Side-chain changes in a minibinder against a carrier domain

A single phenylalanine is the only aromatic residue at this site on a carrier domain-containing protein from Actinomycetota. The surrounding surface mixes aliphatic side chains with many acidic ones.

Target sequence: MANVDSSVDESVKEAVTEALALDDDEVTMESTLMNDLGAESIDLLDILFRIEKSTGVKIEASDLGDYIQGGIPDDEFSDDSEVITAKGAEHLAKIMPQLDPSDVEGSVKADEVIGLFTVQNLVDLVKSRANRAA

Starting binder, 81 residues: MKHKISTFSLIIFILQAAQEVLRSIEDPKLREEFYKFLRENTREFFELMRKRPDEDERRKLVEIAIELLKEFLEAIKKKNQ

This is the structural model for those sequences.
Amino acid sequence: MANVDSSVDESVKEAVTEALALDDDEVTMESTLMNDLGAESIDLLDILFRIEKSTGVKIEASDLGDYIQGGIPDDEFSDDSEVITAKGAEHLAKIMPQLDPSDVEGSVKADEVIGLFTVQNLVDLVKSRANRAA
Amino acid sequence: MKHKISTFSLIIFILQAAQEVLRSIEDPKLREEFYKFLRENTREFFELMRKRPDEDERRKLVEIAIELLKEFLEAIKKKNQ
């Protein structure tokens, strides 16, 4: 049976599809917004705007940043070269379960994490904000 | 107290500021113009930030980005009047 979670899934997929001018069959839950679908950082604003219009869930760009960083201070989330630490990778694996923390720690820079963000990760963020508002 | 702000945090800060401008735009045509403005101007900003400029240069880049957003917002306010 369909549920409220399925409704959010479809709304987010549609927002991504429309913002990036893609066909419906090009977007899957596992698609990365940037690496697979070609989104630029600014396209995220268009996507978030469309999600707000379709779901009523308002997501600030700062909410996305906080979600990714998990409240971990900058110097604990990444090192002096801005490469993700063990602590950062552990958090990222929780919110982005498709990631293996060993592939992230020491390899991915903090500003590159959004390039690994999938449609499913965005759906999870939206649901997280919807539940908090409720 | 830390004086260094990560590249990630600066990018989010600029995106947040741009989002606030986006939300102040009621006219769909102006919103599309703002999106085009952002796309044309943010590529250079992010490219320069990825080169890991020193703290003074990063601060100047952020100030320039904020000034551009303010100028756009002022232009929008005049058209809405």

Nothing here is measured: all structures and effects on binding are computed predictions. Each trial changes the reference, meaning the best binder so far, and its changes carry forward only where stated.

1. Problem: What does Leu15Trp + Arg31Met do? Solution: It is predicted to weaken binding. In helix 1, Trp15 keeps target Ser41 and Leu45 but trades Ile42 for Leu44, Ala61 and Leu64. In helix 2, Met31 rests on target Phe49 as arginine does. The indole may be too bulky, though neither change is isolated.

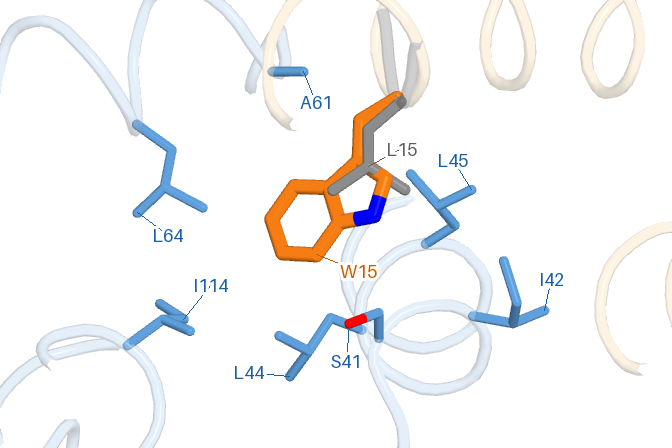
Leu15Trp, with the old side chain gray, the new one orange, and target residues including Ser41, Ile42 and Leu45 blue. In every panel, a dashed line is a polar contact in that particular model; the discussion ignores those that don't recur across predictions.

2. Problem: How does Phe8Ser + Gln16Phe fare in helix 1? Solution: Affinity is expected to fall sharply. The binder can no longer be placed reliably. In the reference, Phe8 covers target Gly65, Ile68, Ala110 and Asp111, while Gln16 hydrogen-bonds to target Glu60, Ala61 and Ser62. Serine lacks that bulk and phenylalanine those polar groups, so either could be responsible.

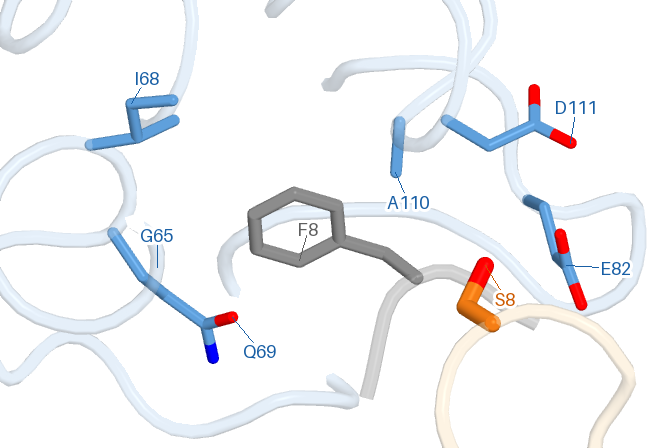
Phe8Ser with target Gly65, Ile68, Ala110 and Asp111.

3. Problem: What follows from Ser6Thr + Thr7Lys, where helix 1 begins? Solution: The pair is predicted to weaken binding. Binder residues 6 and 9 lose their hydrogen bonds to target Asp74, and residue 7 loses its side-chain bond to target Glu82. Lysine may be too long to replace threonine's hydroxyl.

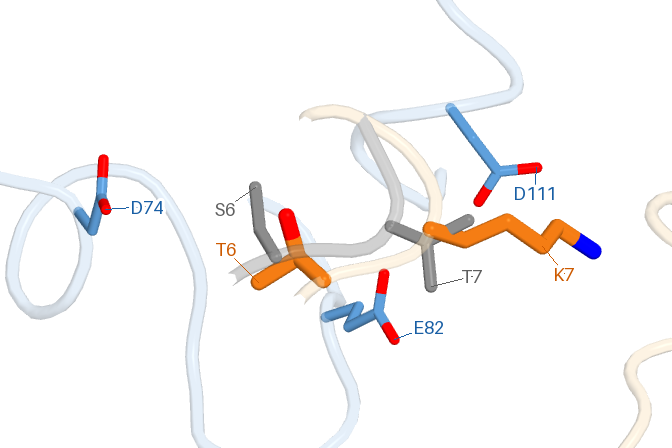
Ser6Thr + Thr7Lys with target Asp74, Glu82 and Asp111.

4. Problem: What about Leu38Met + Arg39Tyr in helix 2? Solution: Predicted binding is about the same. Met38 still touches target Ile42. Tyr39 replaces salt bridges to target Glu40 and Asp43 with packing and a hydrogen bond to Asp43, perhaps an even exchange.

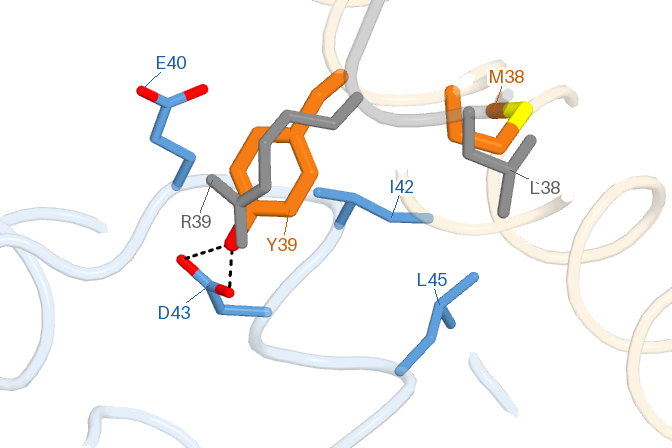
Leu38Met + Arg39Tyr with target Glu40, Ile42 and Asp43.

5. Problem: How does Phe46Leu in helix 2 compare? Solution: Expected affinity hardly moves. The ring lies against target Ser41, which leucine only grazes, suggesting that this contact contributes little.

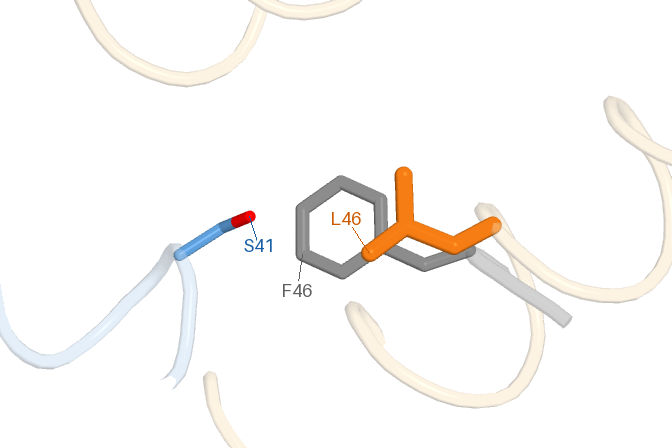
Phe46Leu with target Ser41.

6. Problem: What does the loop charge reversal Arg52Glu do? Solution: It leaves predicted binding essentially unchanged. A like-charge encounter with target Lys109 becomes a salt bridge, but binder Ser6 loses its backbone bond and packing with target Asp74. These may cancel, or water may screen the new bridge.

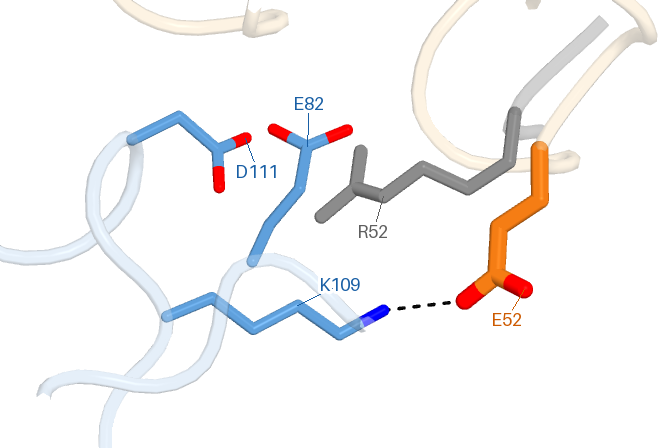
Arg52Glu with target Glu82, Lys109 and Asp111.

7. Problem: How does Ser9Lys in helix 1 fare? Solution: Affinity is expected to stay level. A hydrogen bond to target Asp74 becomes a salt bridge, while binder Ser6 loses part of its hold on that aspartate. The neighbours may compete for one partner.

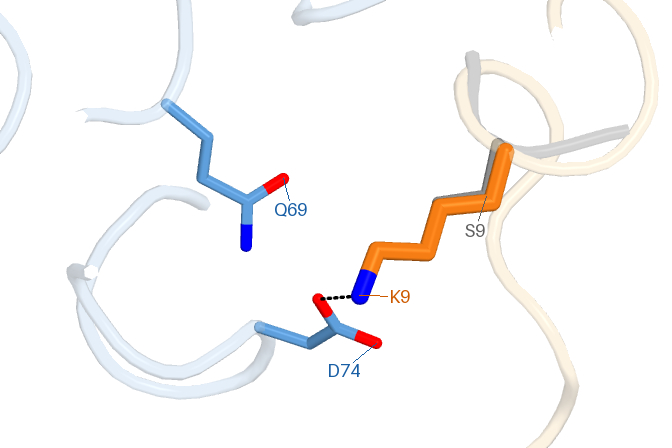
Ser9Lys with target Gln69 and Asp74.

8. Problem: What happens with Phe8Leu? Solution: Predicted binding stays similar. Leucine keeps target Ala110 and Asp111 and exchanges Gly65 and Ile68 for Ile114. A sizeable hydrophobic side chain apparently suffices without being aromatic.

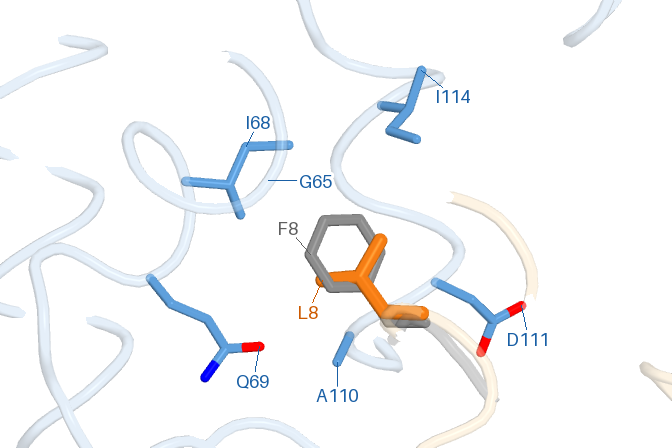
Phe8Leu with target Gly65, Ile68, Ala110 and Ile114.

9. Problem: What does Arg31Tyr in helix 2 do? Solution: It is predicted to strengthen binding and becomes the reference. Arginine leans on target Phe49, whereas tyrosine hydrogen-bonds to target Asp46. Binder Gln16, Arg39 and Arg43 also gain packing. The rigid ring may present its hydroxyl to the carboxylate in a way that helps seat the helix.

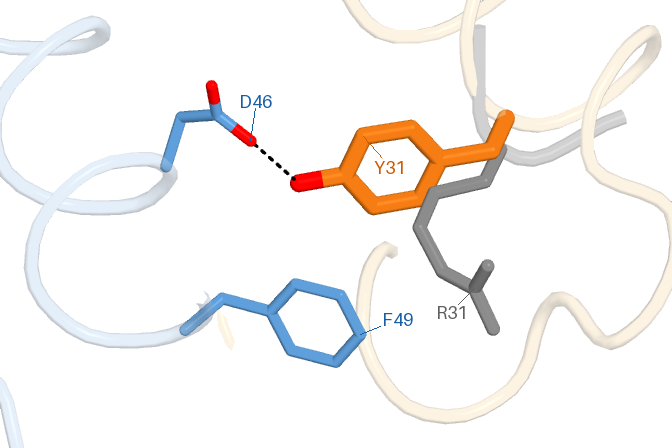
Arg31Tyr with target Asp46 and Phe49.

10. Problem: How does Thr7Arg compare? Solution: It is expected to reduce affinity. Arginine forms salt bridges with target Glu82 and Asp111, but gives up threonine's hydroxyl bond to Glu82 and approaches the positive target Lys109. Binder Ser6 also lets go of target Asp74. The disruption seems to outweigh the added charge pairs.

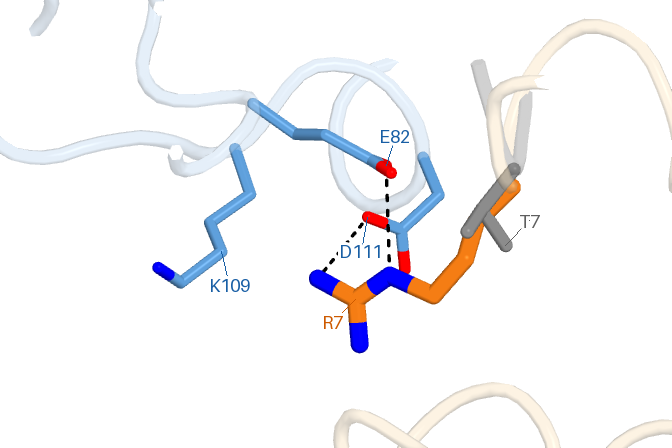
Thr7Arg with target Glu82, Lys109 and Asp111.

11. Problem: What follows from Tyr35Lys in helix 2? Solution: Little difference in binding is predicted. Tyrosine spans target Ile42, Asp43 and Asp46, hydrogen-bonding to Asp43. Lysine makes a salt bridge to Asp46, which may offset both the lost contacts and its closeness to target Arg50.

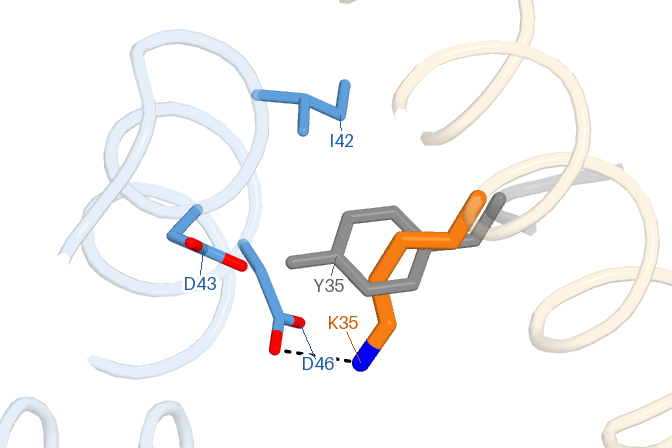
Tyr35Lys with target Ile42, Asp43 and Asp46.

12. Problem: What does Ser6Thr do alone? Solution: Expected affinity is about the same. Thr6 still touches target Asp74, although binder residues 6 and 9 lose their hydrogen bonds to it. That tolerance points toward Thr7Lys as the liability in trial 3, albeit on an earlier reference.

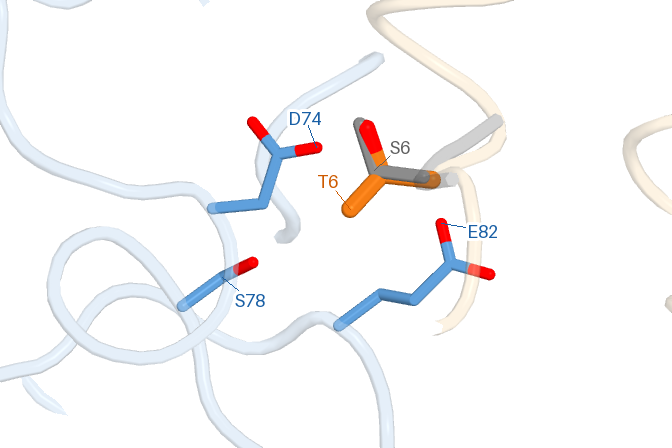
Ser6Thr with target Asp74, Ser78 and Glu82.

13. Problem: How does Ile11Lys in helix 1 fare? Solution: Predicted binding holds steady. Isoleucine only brushes target Asp111, whereas lysine hydrogen-bonds to its backbone. The cost of fixing a flexible side chain, or lost contacts at binder Ser6 and Arg39, may absorb the gain.

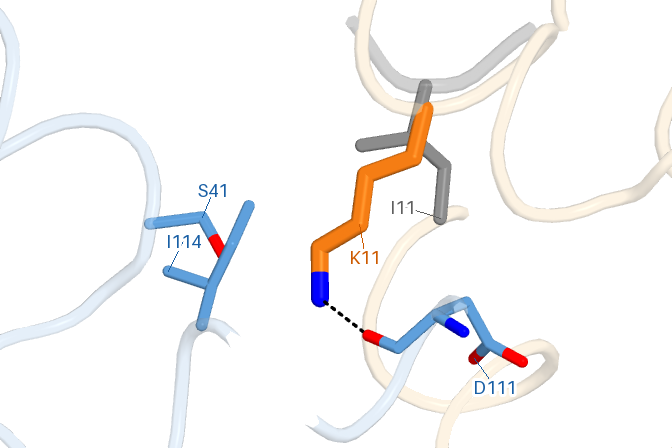
Ile11Lys with target Ser41, Asp111 and Ile114.

14. Problem: What happens with Leu15Val + Arg50Met? Solution: The pair is predicted to weaken binding greatly. No dependable bound arrangement emerges. In the reference, Leu15 nestles against target Ser41, Ile42 and Leu45, and binder Arg50 in helix 2 holds target Asp111 by a salt bridge and a hydrogen bond. Valine's shorter reach, methionine's lack of charge, or both could matter.

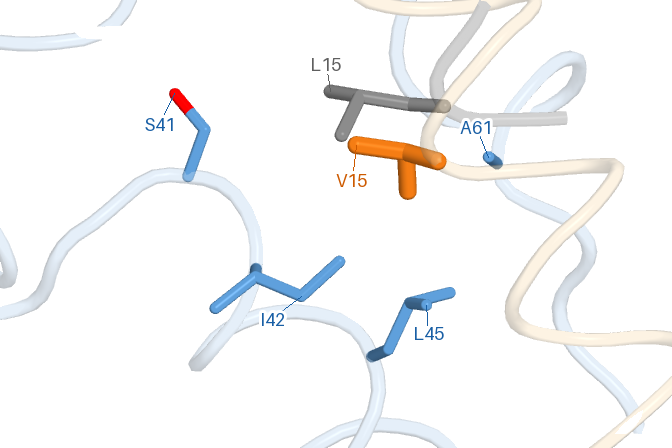
Leu15Val with target Ser41, Ile42 and Leu45.

15. Problem: What about Leu38Phe + Arg43Val in helix 2? Solution: Reduced affinity is expected. Phe38 keeps target Ile42, but Val43 cannot make arginine's salt bridge to target Glu40, and binder Ser6 leaves target Asp74. The lost bridge is a plausible cause, though the larger ring may contribute.

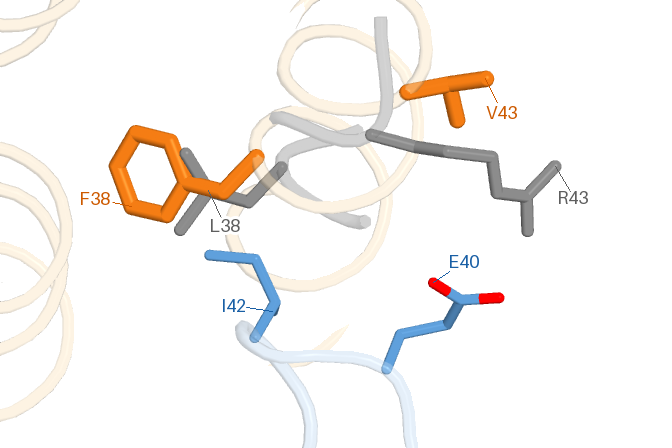
Leu38Phe + Arg43Val with target Glu40 and Ile42.

16. Problem: How does Phe8Tyr + Tyr35Leu compare? Solution: Binding is predicted to be comparable. Tyr8 retains the ring's contacts and adds a hydrogen bond to the backbone of target Gly65. Leu35 keeps target Ile42 and Asp46 but loses Asp43. The effects may both be small, or may cancel.

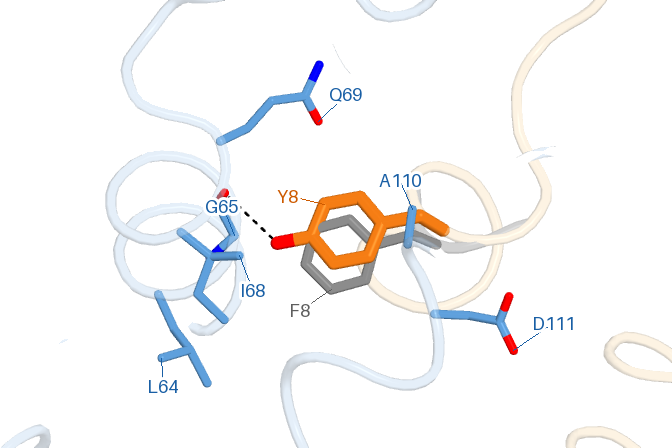
Phe8Tyr with target Gly65, Ile68, Ala110 and Asp111.

17. Problem: What does Leu15Phe + Arg52Lys do? Solution: Weaker binding is predicted. Phe15 meets the same target residues as leucine, but binder Gln19 loses its packing against target Leu45, possibly through crowding. Lys52 drops arginine's contacts with target Glu82 and Asp111, so either change could be at fault.

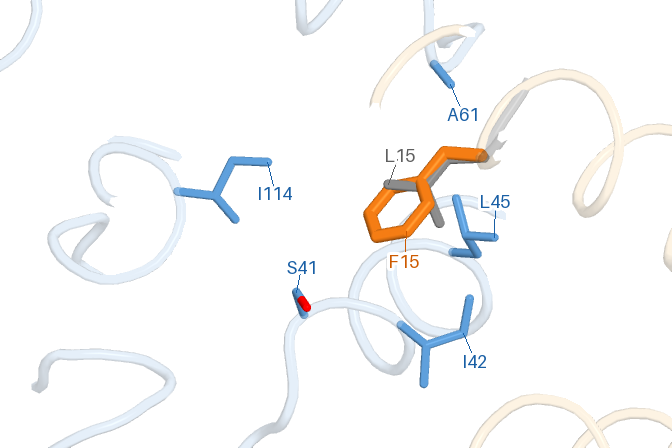
Leu15Phe with target Ser41, Ile42 and Leu45.

18. Problem: What follows from Ser6Thr + Phe13Val? Solution: The pair is expected to enhance affinity and becomes the reference. Thr6 keeps both hydrogen bonds to target Asp74 and also touches target Glu82. Since Ser6Thr alone is neutral, Phe13Val appears to matter, by itself or in combination. Residue 13, in helix 1, has no lasting target contact before or after, so the contacts do not explain its role.

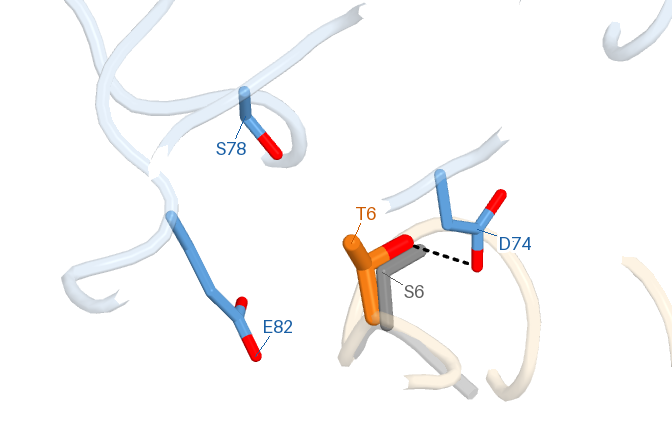
Ser6Thr with target Asp74, Ser78 and Glu82.

The best design overall carries Ser6Thr + Phe13Val + Arg31Tyr. It has a confidently modelled interface and is predicted to bind more strongly than the start.

Final sequence: MKHKITTFSLIIVILQAAQEVLRSIEDPKLYEEFYKFLRENTREFFELMRKRPDEDERRKLVEIAIELLKEFLEAIKKKNQ

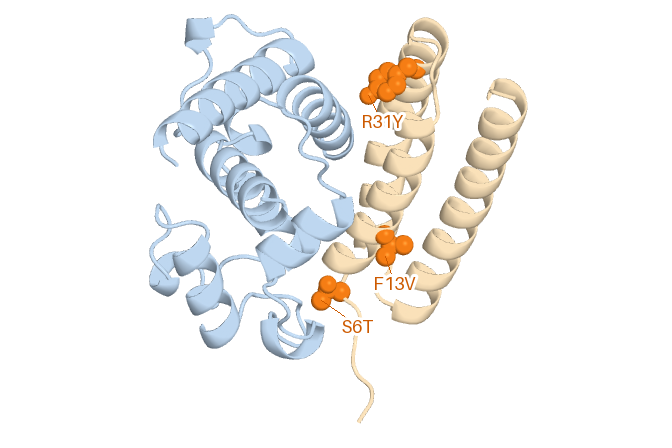
The final complex, with the target pale blue, the binder pale orange, and Ser6Thr + Phe13Val + Arg31Tyr as orange spheres.

Along binder helix 1, the predictions favor a sizeable nonpolar or aromatic side chain at position 8 and leucine at 15, against target Ser41 and Leu45. Binder Gln16 and Gln19 supply hydrogen bonds to the target backbone from Ile59 to Ser62. Small hydroxyl residues at binder positions 6 and 7 suit target Asp74 and Glu82.

Along helix 2, they favor tyrosine at 31, which in the final design meets both target Asp46 and Phe49. Binder arginines at 43 and 50 pair with target Glu40 and Asp111 and seem worth keeping, while binder positions 35, 39 and 46 tolerate the alternatives tried.

The predictions argue against long cationic side chains at binder position 7 and, on the evidence of paired changes only, against resizing Leu15 or stripping Phe8 of its bulk and Gln16 of its polarity. Acidic as this target is, a new salt bridge alone is not enough to improve predicted binding in these trials.